# Fitting a helical minibinder to a DUF3108 protein

Our target is a DUF3108 domain-containing protein from Meiothermus. Its site consists of strands rich in methionine and other hydrophobic residues, with loops that add polar and acidic groups.

Here is the target sequence: MRQLLGASILVLASSAWAQCNHPFFPVREGWVWSYRSSPDNSTHTARIIKVSDKGFVQRIAFKDFSFDIRWACDAKGLTQLEYLQPPGNQGIQMNLKTRKVSGVVIPQGMRVGTAWSYGYEVAGEAKQPNMTLQVEQTMSVVSKVVGQESLGVPAGRFSAYKVESTLTIRGSMKSAGQSMPMNFEVKTTSWYAQGVGLVKTQSEGVTVELLSLKR

And here is our starting binder, with 91 residues and three helices: SLTLDELVKEMIKELNKNLKKVVKDFKKNLKPGKTKKEEFEDLLDDGLKAADDVYDKYKSKVGDNEEVKQLLRVLLAVYVAIRFNVYITTL

Folding the sequences together gives this model.
């Protein structure tokens, strides 16, 4: 009775609600990941500040600003709910909104050869003095685990999956009946360790490495 | 002669090449003591200079239409802002 009656129903309900605990992206309130970027030697932290049955909020903090990332958790994996727009610059104001999210940022499982993708449809306005542009863009990221290797970072040595990703932006900007295409890509390499999460990322000559994980 | 659409495509191709160089050179010249916001603003300033260079290279091919010239300048600047927003959001 004790094991079977309550445990069977609670196990099924718990499995349906076993939402955000991912072996390659631990969703743990109170844990603090500290990272260092090179070549500028800046640092930042990542924290999980809120967990619910459907998702969590991750806070990324630099010395001079912070921002929150909203994540969803489901059977497919972990998804960032918005394509984030950092604070704009003084000469260009942007109000771009995520209209559609597809795929997963972190897949349910990782092993060598695992491939996945995610994307955003983004639309809104970009404004300069005396001109407003309508912006439509699609961001897509294609990722693959290309290997597993022993990796040394300041926080220690980790057995990590190496993930190669290509981010592609395609879209258009329009004003007064004229249209300009947008098309570029960015390549990123990231390393994930079981029970730890992201231990290193490299993109466009910037390297971010884990300094510490305070549990 | 190039249509406006063909001219824009050439300008964007050159801008993309120039922005890759901007990012590469920016990283070589990073200095300690700047805030992250200051680094992003410096990167954007360098990108906007690259956009001005593209505009200057092609402006004679746009003809006499000052409205089109001003539109191209704004489009190039917004392109740079969006391109470097991706740099920030891929952390």

Every structure and binding effect here is computed, not measured. We compare each mutant with the parent, meaning the best design so far. Replacements are always in the binder.

## Helix 3 and its surroundings

We begin with I12Y, F40M, L71Y and R83Y. Put simply, they make this binder stick less tightly in the prediction. Y12, M40 and Y71 find new partners, including target P181, F65 and S175 respectively. But position 83 loses its salt bridge to target E204, and binder N16 its hydrogen bond, so extra packing comes with polar losses.

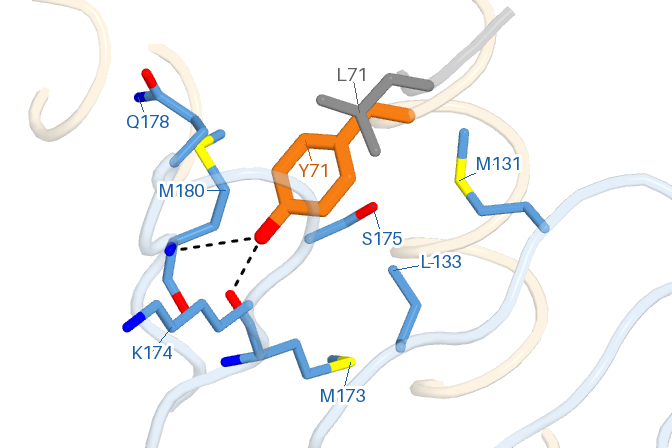
L71Y near target M131, S175 and Q178, with the old side chain gray, the new one orange and target residues blue. Only one of the repeated predictions is pictured each time, with dashes for its possible hydrogen bonds; the text goes by what most predictions agree on, which may be fewer bonds.

Swap in T35N, Q70V and T89W, and we expect a much weaker binder. V70 settles against target Q128 and M131, but N35 loses threonine's hydrogen bond to target D64. Position 89 leaves target L84 for V105 and the binder shifts, perhaps to accommodate the bulky tryptophan.

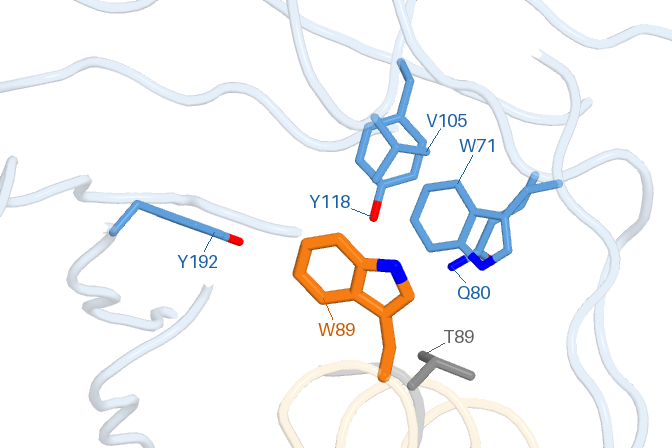
T89W near target W71, V105 and Y118, with the old binder laid onto the new pose.

If the binder undergoes N16D, K37R, F40Y and I82K, its complex is predicted to form less readily. Positions 16 and 37 lose hydrogen bonds as the binder moves. I82 sat among target M94, V135 and M182; lysine bonds to target Q137, but its charge may suit those oily surroundings poorly.

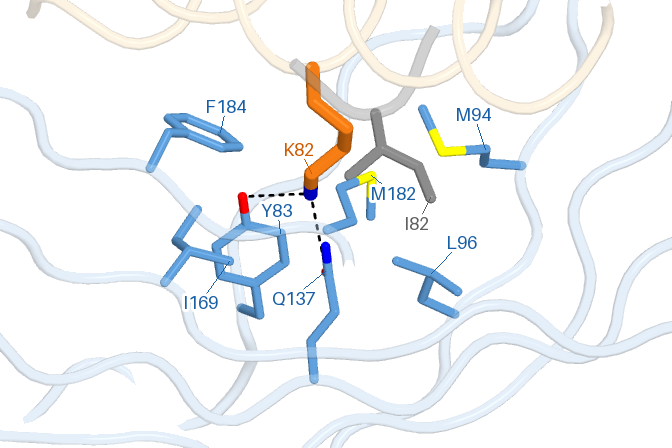
I82K among target M94, Q137, M182 and F184.

## The turn into helix 2

With E39D and F40L, the binder's predicted hold loosens. The shorter D39 stops packing against target D40 yet keeps a negative charge beside it. L40 gains contact with target F65, while binder Y79 and I82 each lose a hydrophobic partner.

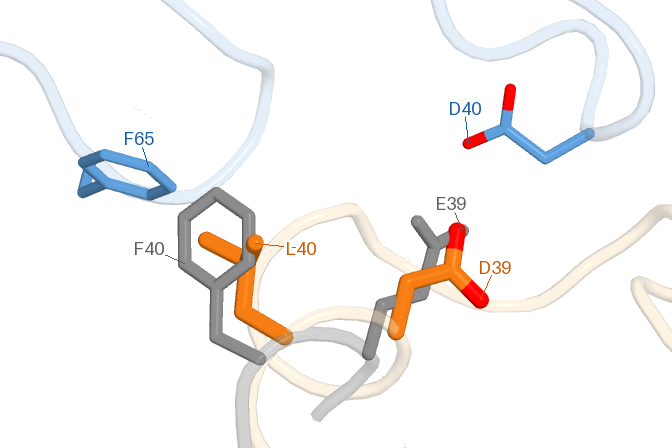
E39D and F40L beside target D40 and F65.

Now take K27R and E39R. Put simply, they make the modelled binder stick less tightly. R39 replaces the like-charge pairing with a hydrogen bond to target D40's backbone, and R27 keeps lysine's bond to target E204's backbone. Binder N16 loses its hydrogen bond, but the local contacts don't explain the decline.

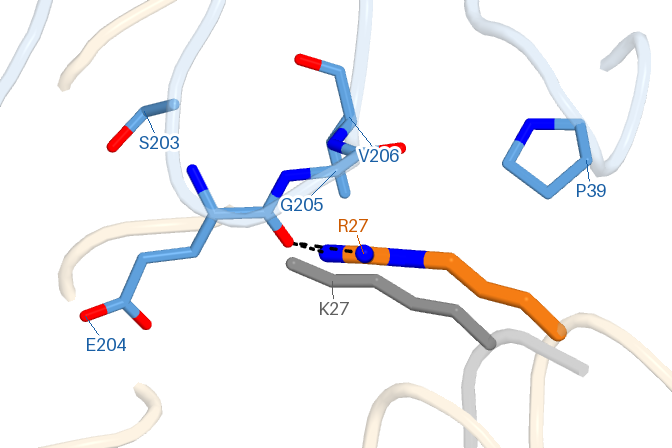
K27R near target P39, E204, G205 and V206.

## Along helices 2 and 3

Swap in N18D, E41K, V74M and R83Q, and the binder ends up far weaker in the prediction. Positions 18 and 41 have no lasting contact before or after. M74 adds target A126 and K127 to valine's partners, while Q83 gives up the salt bridge. The binder shifts, and its K36 and K37 lose hydrogen bonds. We cannot single out a culprit.

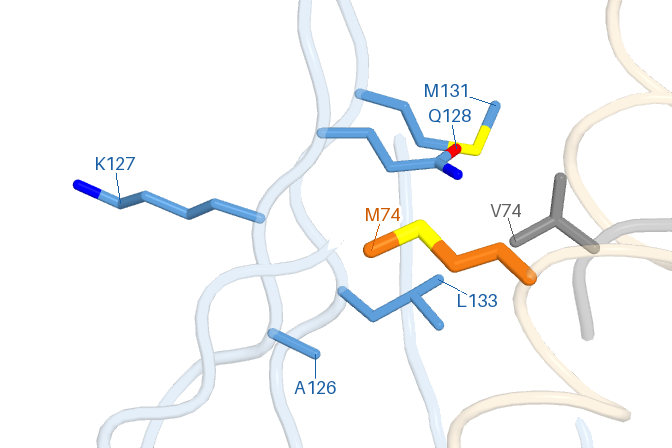
V74M beside target A126, K127, Q128, M131 and L133.

If the binder undergoes K36Y and A77N, we expect its complex to form less readily. Tyrosine preserves the packing against target F62 and F65 but loses lysine's salt bridge to target D40 and hydrogen bond to S42. That seems the likelier cost, since position 77 only grazes the target either way.

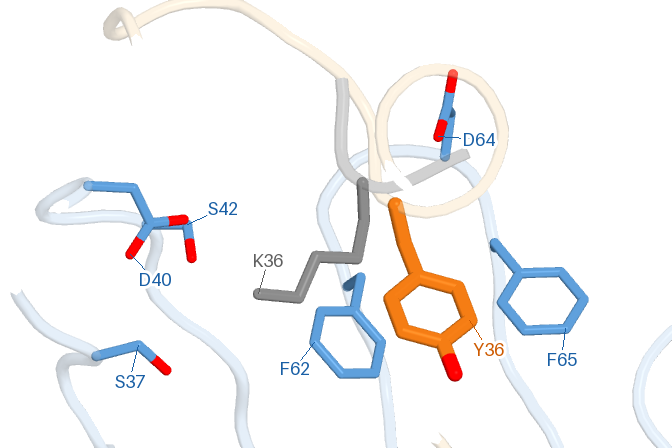
K36Y among target D40, S42, F62 and F65.

With N16D, E41K and T89S, the computed hold loosens. D16 drops the hydrogen bond to target N183's backbone, and K41 merely brushes target Q90. Serine, lacking threonine's methyl group, no longer rests against target L84.

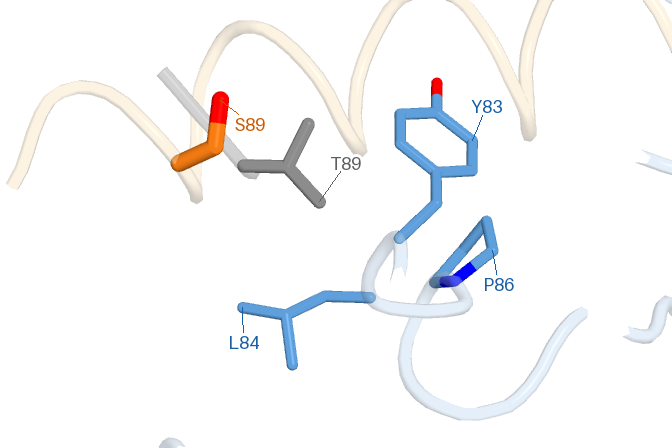
T89S near target Y83, L84 and P86.

Put simply, L30R and K37Q are predicted to make this binder stick less tightly. R30 lies against target P39 and D40, as leucine did. Position 37, however, loses its backbone hydrogen bond to target D64 and most of its contact with F65, which may loosen this edge.

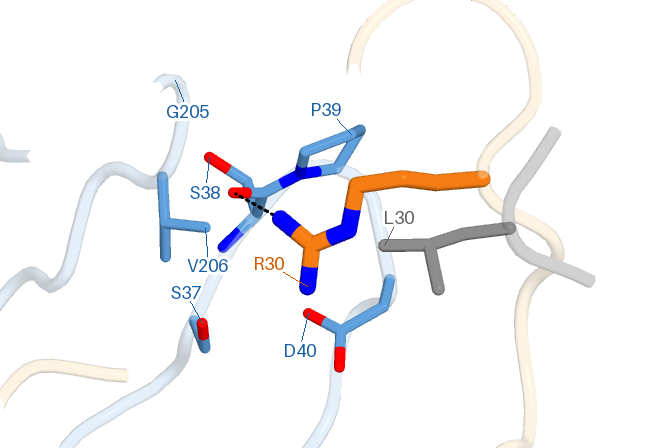
L30R beside target P39 and D40.

## Helices 1 and 3 against the strands

Swap in V8Y, L30N, V74M and V86Y, and we get a stronger predicted binder, our new parent. Y8 adds a hydrogen bond to target P181's backbone, while N30 largely withdraws. The long, flexible M74 keeps valine's partners and also reaches target I92, A126 and K127. Y86 trades target L167, I169 and F184 for V186 and a hydrogen bond to E204. Notice that V74M also appeared in a much poorer mutant, so its company evidently matters.

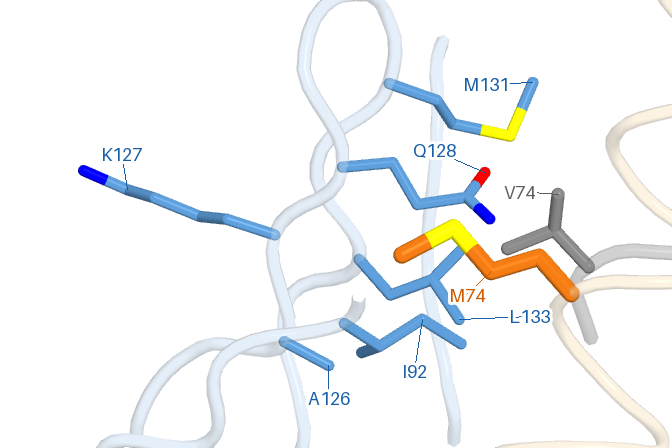
V74M among target I92, A126, K127, Q128, M131 and L133.

If this parent undergoes I12R, N18D, N85A and Y86V, its complex is expected to form about as readily, so we keep the parent. The binder shifts, and R12 gains hydrogen bonds to target Q178 and S179. Positions 8, 85 and 86 lose theirs, while V86 recovers its earlier hydrophobic partners. Gains and losses may cancel.

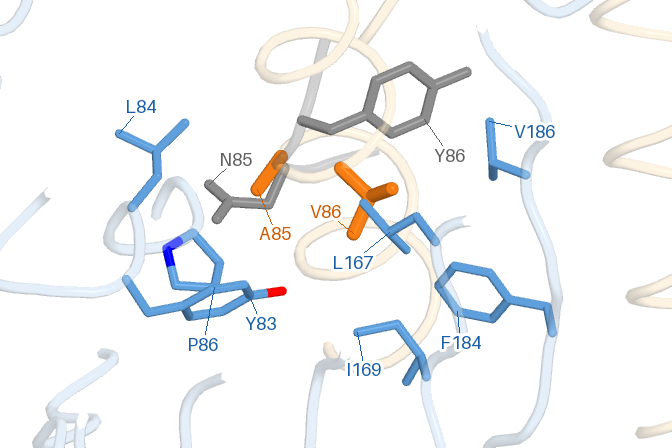
Y86V and N85A near target L84, P86, L167, I169 and F184.

With Y8V and R83N, the predicted hold tightens, and we carry both forward. In a shifted pose, position 8 leaves target M180 and P181 for Q178, which binder D5 and I12 now contact too. N83 stays against target F184 without arginine's salt bridge to E204, so that bridge appears dispensable here.

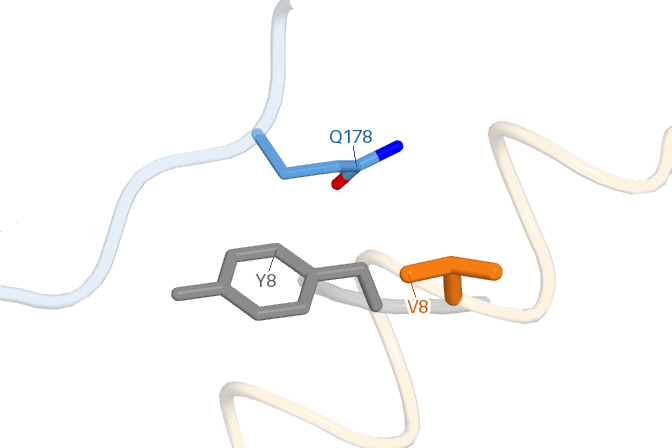
Y8V beside target Q178, with the old binder laid onto the new pose.

Next come V8T, N83Q and N85L. Put simply, they make the modelled binder stick more tightly, and this mutant becomes the parent. T8 and Q83 keep their partners, target Q178 and F184. L85 gives up asparagine's hydrogen bond to target L84's backbone and extends its packing from target P86 to Y83 and L84. That broader nonpolar contact plausibly helps, though we haven't isolated it.

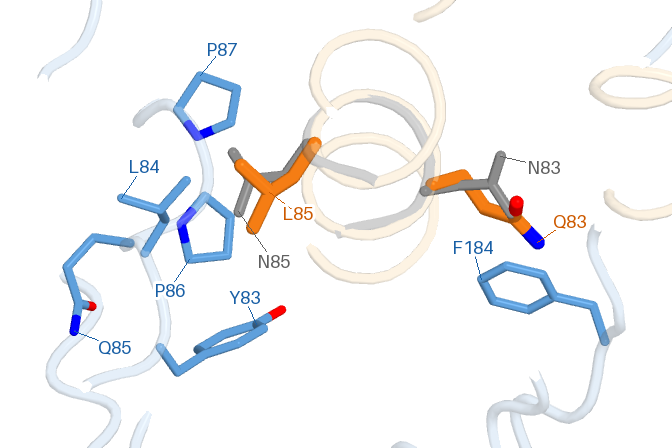
N85L and N83Q near target Y83, L84, P86 and F184.

## The loops facing helix 2

Swap in N16M, T35V and F40Y, and the binder ends up much weaker by prediction. Position 16 still touches target M180. Valine lacks threonine's hydroxyl, so position 35 loses its bond to target D64 and leans on F65 instead. Y40 keeps target P87 but loses N89, and binder K36 loses its salt bridge. Losing both polar links may be especially costly.

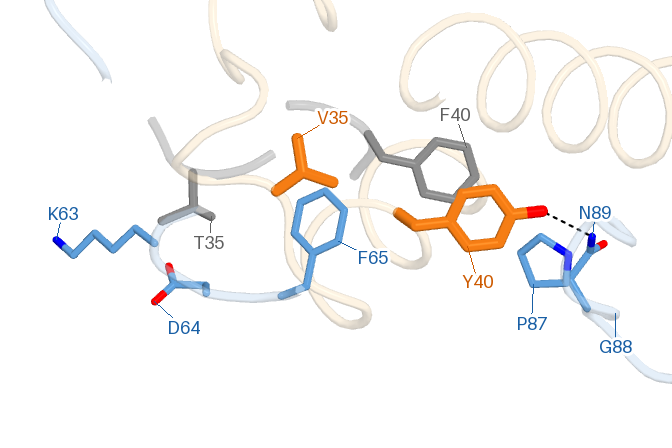
F40Y and T35V near target D64, F65, P87 and N89.

## The far half of helix 3

If the binder undergoes V78A and L91Y, its complex is predicted to form about as readily, and the parent stays. The smaller A78 keeps target M94 but loses L133 and M173, while position 91 leaves target F62. Binder I82 picks up target M94, though the contacts don't fully explain this tolerance.

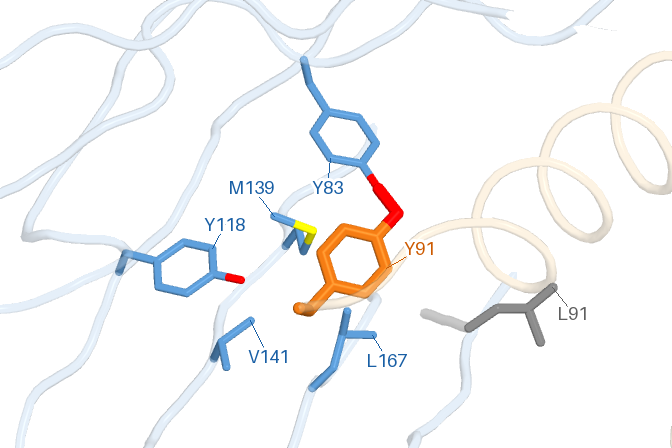
L91Y with target Y83, Y118 and M139, the old binder laid onto the new pose.

With Q83R and Y86V, the computed hold is essentially unchanged, and we keep neither. In this parent, Y86 touches target Y83, M139, L167, I169 and F184 and hydrogen-bonds to Q137. Valine retains only target L167, I169 and F184, but R83 restores the salt bridge to target E204, possibly compensating.

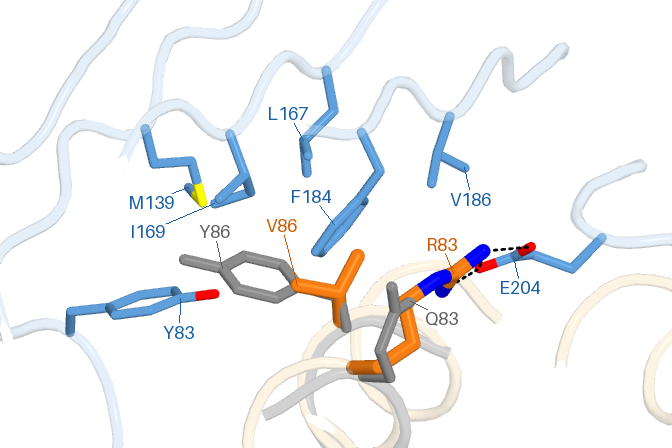
Y86V and Q83R among target L167, I169, F184 and E204.

Put simply, K27T, L48S and Y86I leave the modelled binder sticking much as before, so the parent stands. T27 loses lysine's salt bridge to target E204, S48 nearly lets go of target Q90, and I86 keeps only target F184. No new contact explains why these losses matter so little.

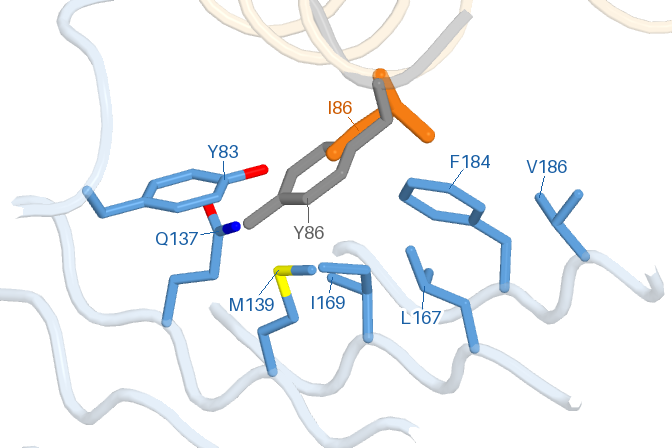
Y86I among target Y83, Q137, M139 and F184.

## The whole interface

Our best design carries V8T, L30N, V74M, R83Q, N85L and V86Y. It is predicted to bind far better than the start, with a confidently modelled interface.

Here is its sequence: SLTLDELTKEMIKELNKNLKKVVKDFKKNNKPGKTKKEEFEDLLDDGLKAADDVYDKYKSKVGDNEEVKQLLRMLLAVYVAIQFLYYITTL

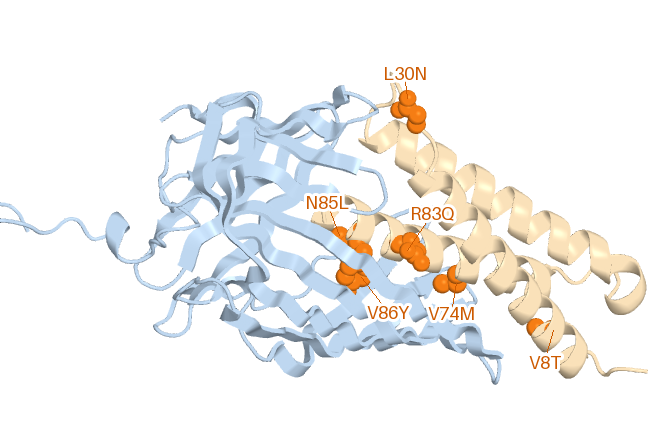
The final complex, with the target pale blue, the binder pale orange and changed side chains as orange spheres.

So what does this target want? Replacements always came in groups, so our lessons are inferences. The predictions favor a hydrophobic face on binder helix 3, with M74, L75, Y79 and I82 against the methionine-rich strands and leucine at 85 beside target L84. Binder position 86 accepts tyrosine, valine or isoleucine in the combinations tried, and 83 needs no charge. On helix 1, they favor a small side chain at 8, with I12 against target Q178 and M180.

They also favor keeping a polar edge: binder T35's hydroxyl and K37's backbone bonded to target D64, and binder K36's positive charge beside target D40. Less certainly, they discourage lysine at binder position 82 and tryptophan at 89. And they argue against disturbing binder positions 35 to 41, since every mutant with a replacement there is predicted to bind more weakly.